User: This site on a thioredoxin family protein from Actinomycetota offers an exposed strand edge beside a helix. How can a minibinder satisfy those backbone hydrogen-bonding groups while fitting the mix of greasy and charged side chains around them?

Target: MRIDLLHVADCPNLVVSRDRVVMALGRAGAAATVHEREVTTPEEAERSGMSGSPTILIDGLDPFRGAGPSLTCRLYRSGDTVEGAPPLDALIEAFTR

Starting binder: MRVRVYYVRNARGEYLVVVVVWPEDEPGTYHIFVFRTTKRRLSREDIEEYERRGREAAERLLQ

In silico complex, binder last:
Amino acid sequence: MRIDLLHVADCPNLVVSRDRVVMALGRAGAAATVHEREVTTPEEAERSGMSGSPTILIDGLDPFRGAGPSLTCRLYRSGDTVEGAPPLDALIEAFTR
Amino acid sequence: MRVRVYYVRNARGEYLVVVVVWPEDEPGTYHIFVFRTTKRRLSREDIEEYERRGREAAERLLQ
């Protein structure tokens, strides 16, 4: 399984997103190679499929509904809250499919 | 090559060992391997063995 963790320079949610990806893979029992890639231009966002920072691609596919190419902060819903990183439980589910 | 070992328990109560390997020649890239264990704790010897297994697995990917 290939994972792309796409982000902008100095993304404040990169560290937490990385930690969640590793933990979720472990709990899902899934082996993977992770590529963290910095995206800096709108053209790069379009080519890479980054729909806001951070974006997670599993084998090239976004398991969360992205709103289209963007260099802005991405929002993830977790129950009644919104945060800038993918929720751990949602990642575990995505890696289990 | 940098290696780190985590010991985790999933929602089914299974004991898992997560091995993360950072290859020296690929910045921003790392490999994650997951192993099952029946052990309820890992000794230092166990951790060192998982580190060796992770390094070997990552080296095979470079072939």
């Amino acid at each position: 399984m290939r994972i792309d963790l796409l982000h902008v320079a100095d993304c404040p949610n990169l560290v937490v997103s990385r930690d969640r990806v590793v933990m979720a893979l472990g709990r899902a029992g899934a082996a993977a190679t992770v590529h963290e890639r910095e995206v800096t231009t709108p053209e790069e966002a379009e080519r890479s499929g980054m729909s806001g920072s951070p974006t997670i691609l599993i084998d090239g596919l976004d398991p969360f509904r992205g709103a289209g190419p963007s260099l802005t902060c991405r929002l993830y819903r977790s129950g009644d809250t919104v945060e800038g990183a993918p929720p751990l439980d949602a990642l575990i589910e995505a890696f289990t499919r | 090559m940098r290696v780190r070992v985590y010991y985790v328990r999933n929602a089914r109560g299974e004991y898992l060992v997560v091995v993360v390997v950072w290859p020296e020649d690929e910045p921003g890239t790392y490999h994650i391997f997951v192993f099952r264990t029946t052990k309820r704790r890992l000794s230092r010897e166990d951790i060192e063995e998982y580190e060796r297994r992770g390094r070997e697995a990552a080296e095979r990917l470079l072939q």

Reply: It starts by pairing its third strand with the target's edge, while its sheet rests against the helix. All structures and effects on binding here are a model's predictions, not measurements. Each round is compared with the template, the best design so far.

User: What does Arg9Pro do in the binder's first strand?

Reply: Predicted binding is reduced. Either residue only grazes target Arg27, but neighbouring binder Asn10 stops packing against that arginine. The strand may shift locally.

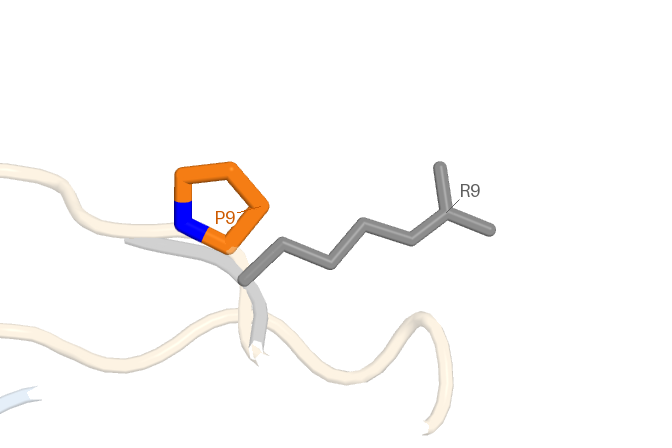
Arg9Pro, with no target residue near enough to draw; close-ups show old side chains in gray, new ones in orange and target residues in blue. The close-ups each come from a single predicted structure, whose polar contacts are dashed; the text goes by what most predictions agree on, which may be fewer bonds.

User: And Val20Glu, in the second strand?

Reply: It ranks lower. Glutamate reaches target Val22, which valine only brushed, but a charge against a hydrophobic side chain is probably costly.

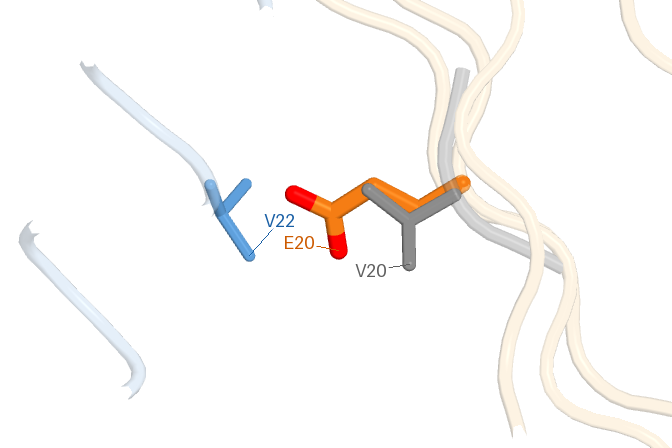
Val20Glu beside target Val22.

User: What about Val18His with His31Ser?

Reply: Predicted affinity falls sharply. Binder Val18 lay against target Gly26, and binder His31 packed and hydrogen-bonded with target Thr33. The variant has no reliable placement, and the effects cannot be separated.

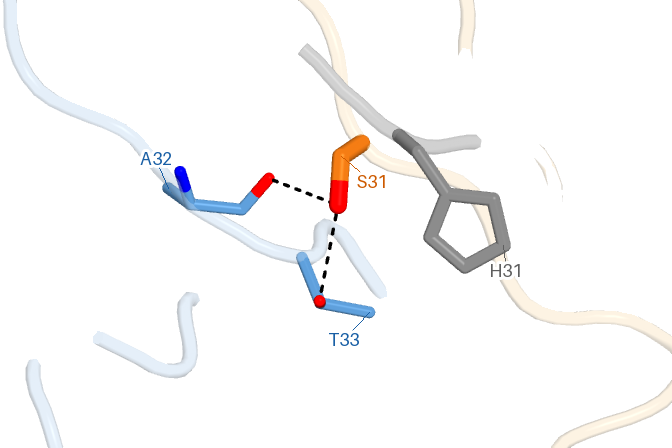
His31Ser with target Ala32 and Thr33.

User: How does Arg9Ala fare?

Reply: Predicted binding is reduced. Alanine makes no stable contact, and binder Asn10 again leaves target Arg27. Since proline and alanine share this effect, losing the arginine may matter more than proline's rigidity.

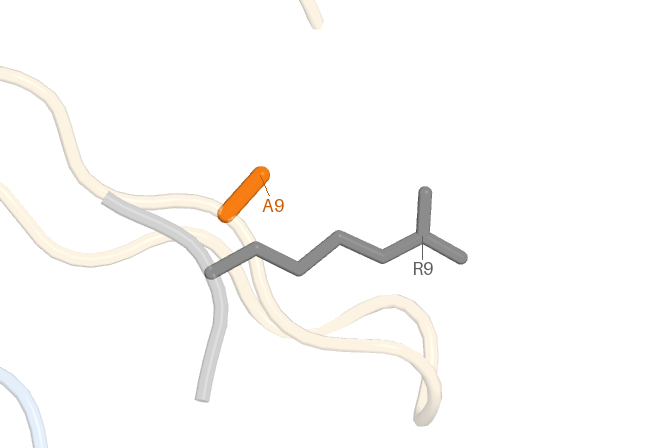
Arg9Ala, with no target residue within drawing range.

User: What happens with Ile32Val in the third strand?

Reply: Predicted affinity rises, and this becomes the template. Valine gives up target Val22 but keeps the packing on Leu25 and the backbone bond to Ala32. Binder Val20 now meets target Val22, and binder Val34 meets target Gly26. The smaller side chain may let the sheet settle closer to the helix.

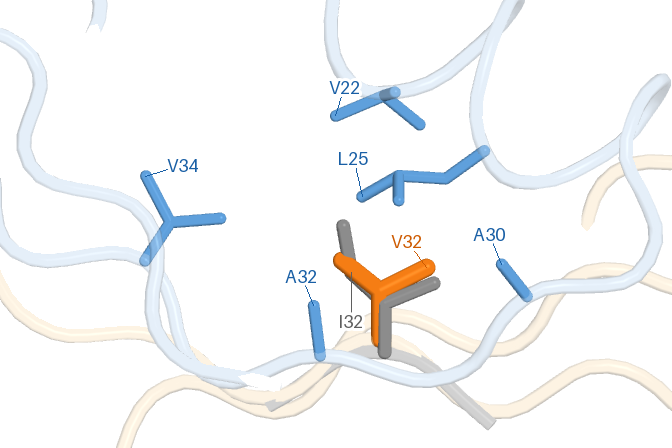
Ile32Val among target Val22, Leu25, Ala30, Ala32 and Val34.

User: And Glu45Ala, in the binder's helix?

Reply: Predicted binding is essentially unchanged. Neither residue makes lasting contact with the target, and the template keeps Glu45.

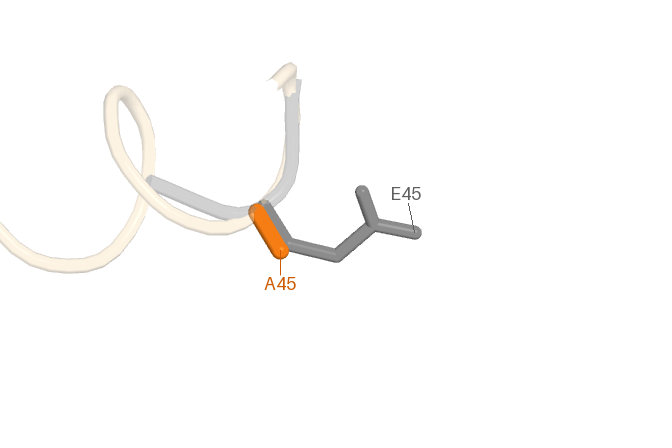
Glu45Ala, with no target residue close enough to show.

User: What about Leu16Phe with His31Tyr?

Reply: Predicted binding is improved, and both join the template. Leucine only skimmed target Gly26 and Arg27, whereas phenylalanine lies on Gly29, where the lack of a side chain can accommodate a flat ring. Tyrosine still packs against target Thr33, without histidine's hydrogen bond. Binder Asn10 gains a hydrogen bond to target Arg27's backbone, and binder Val34 reaches target Ala30. The credit belongs to the pair.

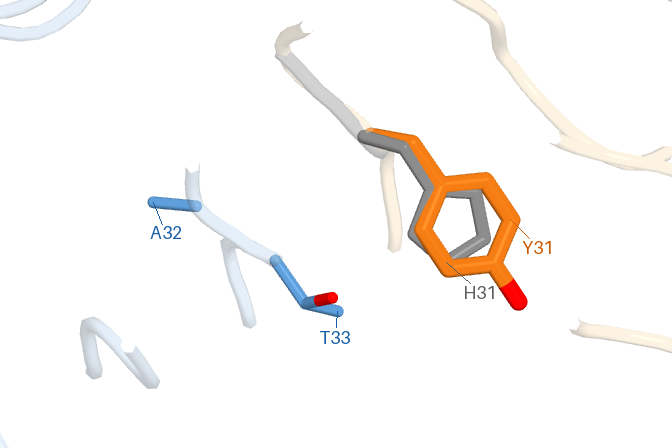
His31Tyr next to target Ala32 and Thr33.

User: How do Ala11Gly and Tyr30Met do together?

Reply: They rank lower. Loop position 11 stays off the target. Binder Tyr30 packed against target Arg18, Val34 and Glu36, and hydrogen-bonded to Glu36; methionine trades Glu36 for Val22. Binder Arg9 gains a backbone bond to target Arg27, but Asn10 loses its bond there, and binder Val18 leaves target Gly26. Losing Glu36 is a plausible cause, though glycine may contribute.

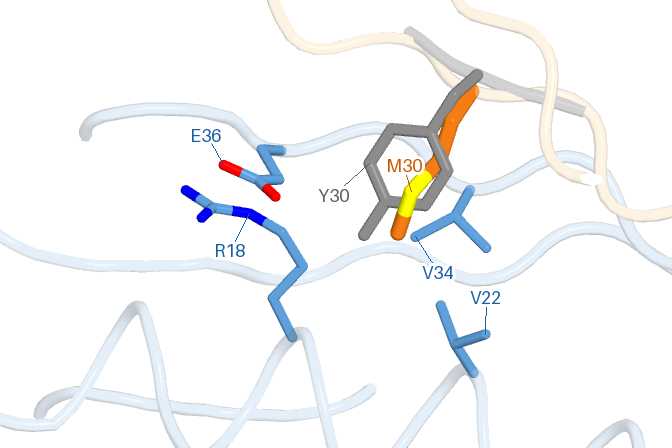
Tyr30Met with target Arg18, Val22, Val34 and Glu36.

User: And Val18Ile with Tyr30Met?

Reply: Predicted affinity falls steeply. Isoleucine touches target Val22 and Met23 as well as Gly26, methionine again misses Glu36, and binder Asn10's bond goes. The deeper drop hints that position 18 has little spare room, though isoleucine is not tested alone.

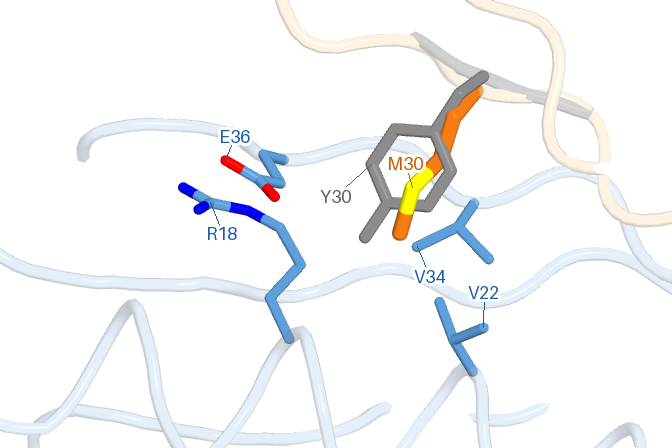
Tyr30Met amid target Arg18, Val22, Val34 and Glu36.

User: What if Phe16Leu and Val32Ile restore those starting residues?

Reply: The design ranks far lower. Leucine leaves target Gly29, and isoleucine reclaims target Val22 while binder Val20 loses it. Binder Asn10's bond and Tyr30's contact with target Arg18 also disappear. Binder Tyr31 remains, so it apparently cannot sustain the gains by itself.

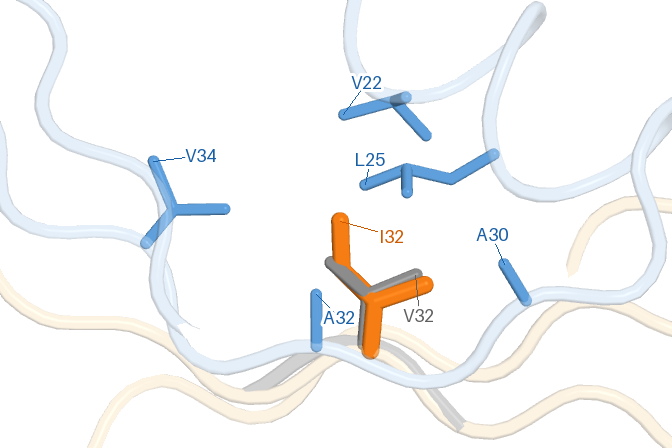
Val32Ile among target Val22, Leu25, Ala30, Ala32 and Val34.

User: What about Tyr30Trp with Phe33Tyr?

Reply: Predicted binding is greatly reduced. Tryptophan keeps tyrosine's partners, including the Glu36 hydrogen bond, and adds target Val21 and Val22. Position 33 hardly reaches target Ala31 either way. Binder Val18 loses target Gly26 and Asn10 loses its bond, so the larger ring may wedge the sheet away, although Tyr33 could share the blame.

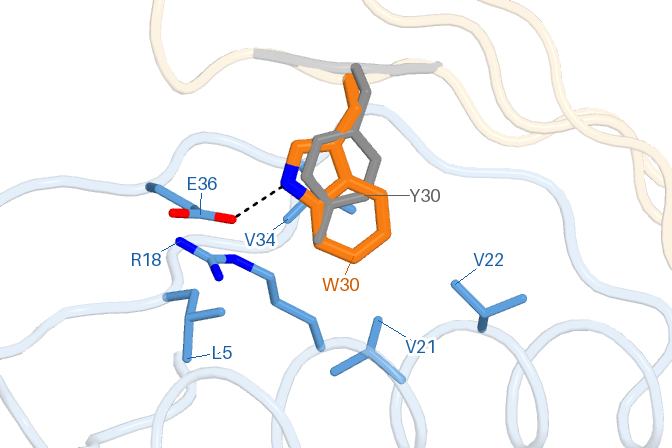
Tyr30Trp with target Leu5, Arg18, Val21, Val22, Val34 and Glu36.

User: And Tyr30Met with Tyr31Asp?

Reply: This ranks much lower. Methionine again lacks target Glu36, aspartate replaces packing on target Thr33 with a hydrogen bond, and binder Asn10's bond is lost. A small charged group may be a poor substitute for a ring covering Thr33.

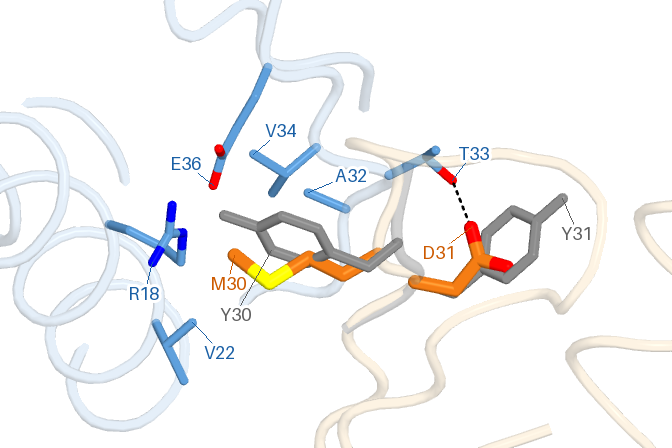
Tyr30Met and Tyr31Asp with target Arg18, Val22, Ala32, Thr33, Val34 and Glu36.

User: How about Gly28Leu with Tyr30His?

Reply: Predicted affinity falls a long way. Leucine preserves the loop's backbone bond to target Glu36. Histidine still packs on target Val34 and Glu36, but loses Arg18 and the hydrogen bond to Glu36, perhaps because it is shorter. Binder Asn10's bond also goes. Either substitution could be responsible.

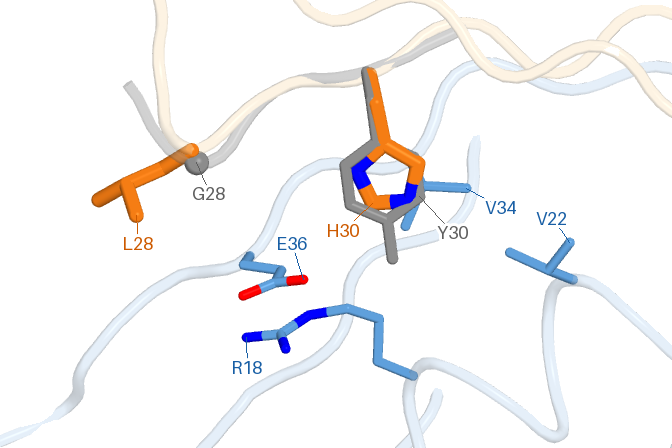
Tyr30His and Gly28Leu near target Arg18, Val22, Val34 and Glu36.

User: What does Val21Leu do in the second strand?

Reply: Predicted binding is reduced. Neither residue engages the target, yet binder Asn10, Tyr30 and Val34 lose their respective links to target Arg27's backbone, Arg18 and Ala30. The effect looks indirect, perhaps through the binder's own packing.

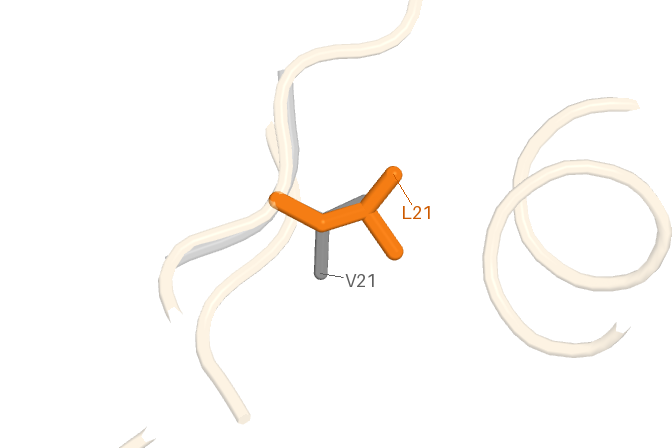
Val21Leu, with no target residue near enough to draw.

User: And Gly28Asn with Thr29Tyr?

Reply: They rank about level, so the template stays. Asparagine keeps the backbone pairing with target Glu36 and adds packing and hydrogen bonding there. Tyrosine exchanges threonine's hydrogen bond to target His35 for packing on Thr33 and His35. Binder Asn10's bond and Tyr30's contact with target Arg18 are lost, so gains and losses may cancel.

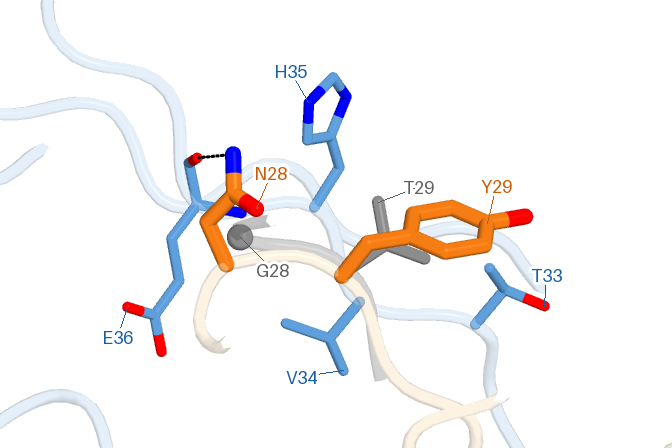
Gly28Asn and Thr29Tyr along target Thr33, Val34, His35 and Glu36.

User: What about Tyr30Leu with Val32Ile?

Reply: Predicted binding is severely reduced, and no dependable bound arrangement emerges. Leucine cannot supply tyrosine's side-chain hydrogen bond to target Glu36, and isoleucine restores the bulk near target Leu25. Both may hurt.

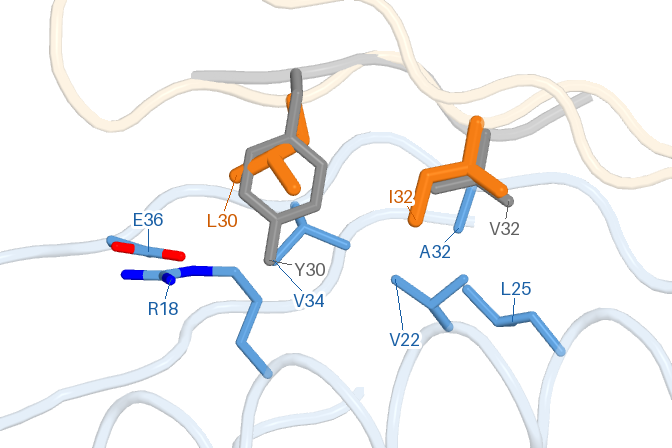
Tyr30Leu and Val32Ile with target Arg18, Val22, Leu25, Ala32, Val34 and Glu36.

User: And Tyr30Lys alone?

Reply: Predicted affinity falls heavily, and the binder's placement is uncertain. Lysine could in principle pair with target Glu36, but it would bring positive charge near Arg18 and remove the ring against Val34. This single substitution points to Tyr30 itself as important.

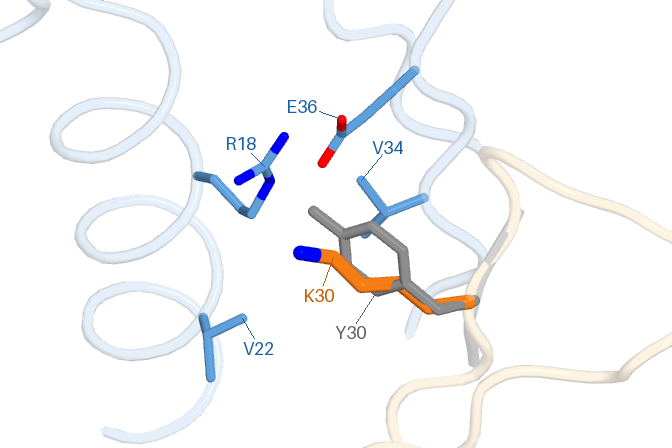
Tyr30Lys with target Arg18, Val22, Val34 and Glu36.

User: Which design comes out best, and what does this target want?

Reply: The template carrying Leu16Phe, His31Tyr and Ile32Val ranks highest, above the start, with a confidently predicted interface.

Final binder: MRVRVYYVRNARGEYFVVVVVWPEDEPGTYYVFVFRTTKRRLSREDIEEYERRGREAAERLLQ

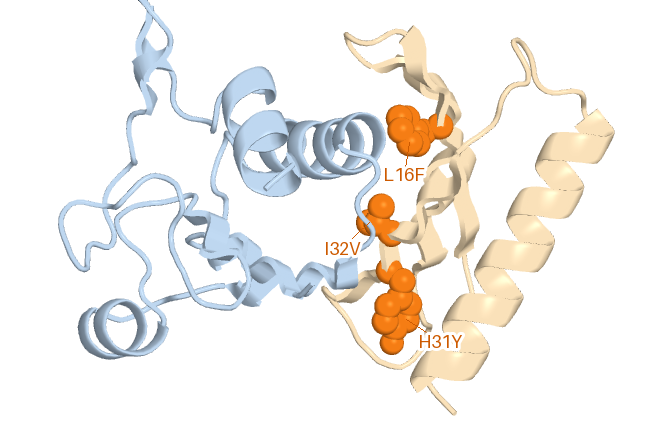
The final complex, target in pale blue and binder in pale orange, with side chains that differ from the start as orange spheres.

The predictions favor a paired strand edge, with the backbones of binder residues 28, 30 and 32 bonding to target Glu36, Val34 and Ala32. Position 30 prefers tyrosine, whose ring packs among target Arg18, Val34 and Glu36 and whose hydroxyl can bond to the glutamate. Every design replacing it ranks lower, though most carry another substitution.

Against the target's helix and following loop, the predictions favor compact hydrophobic side chains: binder Val32 on Leu25, Val20 on Val22, Val18 on Gly26, and Val34 on Gly26, Gly29 and Ala30. Binder Tyr6 and Val8 add packing, though neither is varied. Aromatic rings at binder positions 16 and 31 are favored as a pair, covering target Gly29 and Thr33. Binder Arg9 and Val21 appear to help indirectly, while positions 28, 29 and 45 show some tolerance.

The predictions argue against negative charge at binder position 20, lysine at 30, and extra bulk at 32 and perhaps 18. Here, a side chain that touches more of the target often belongs to a lower-ranked design, so the fit of the whole sheet seems to matter more.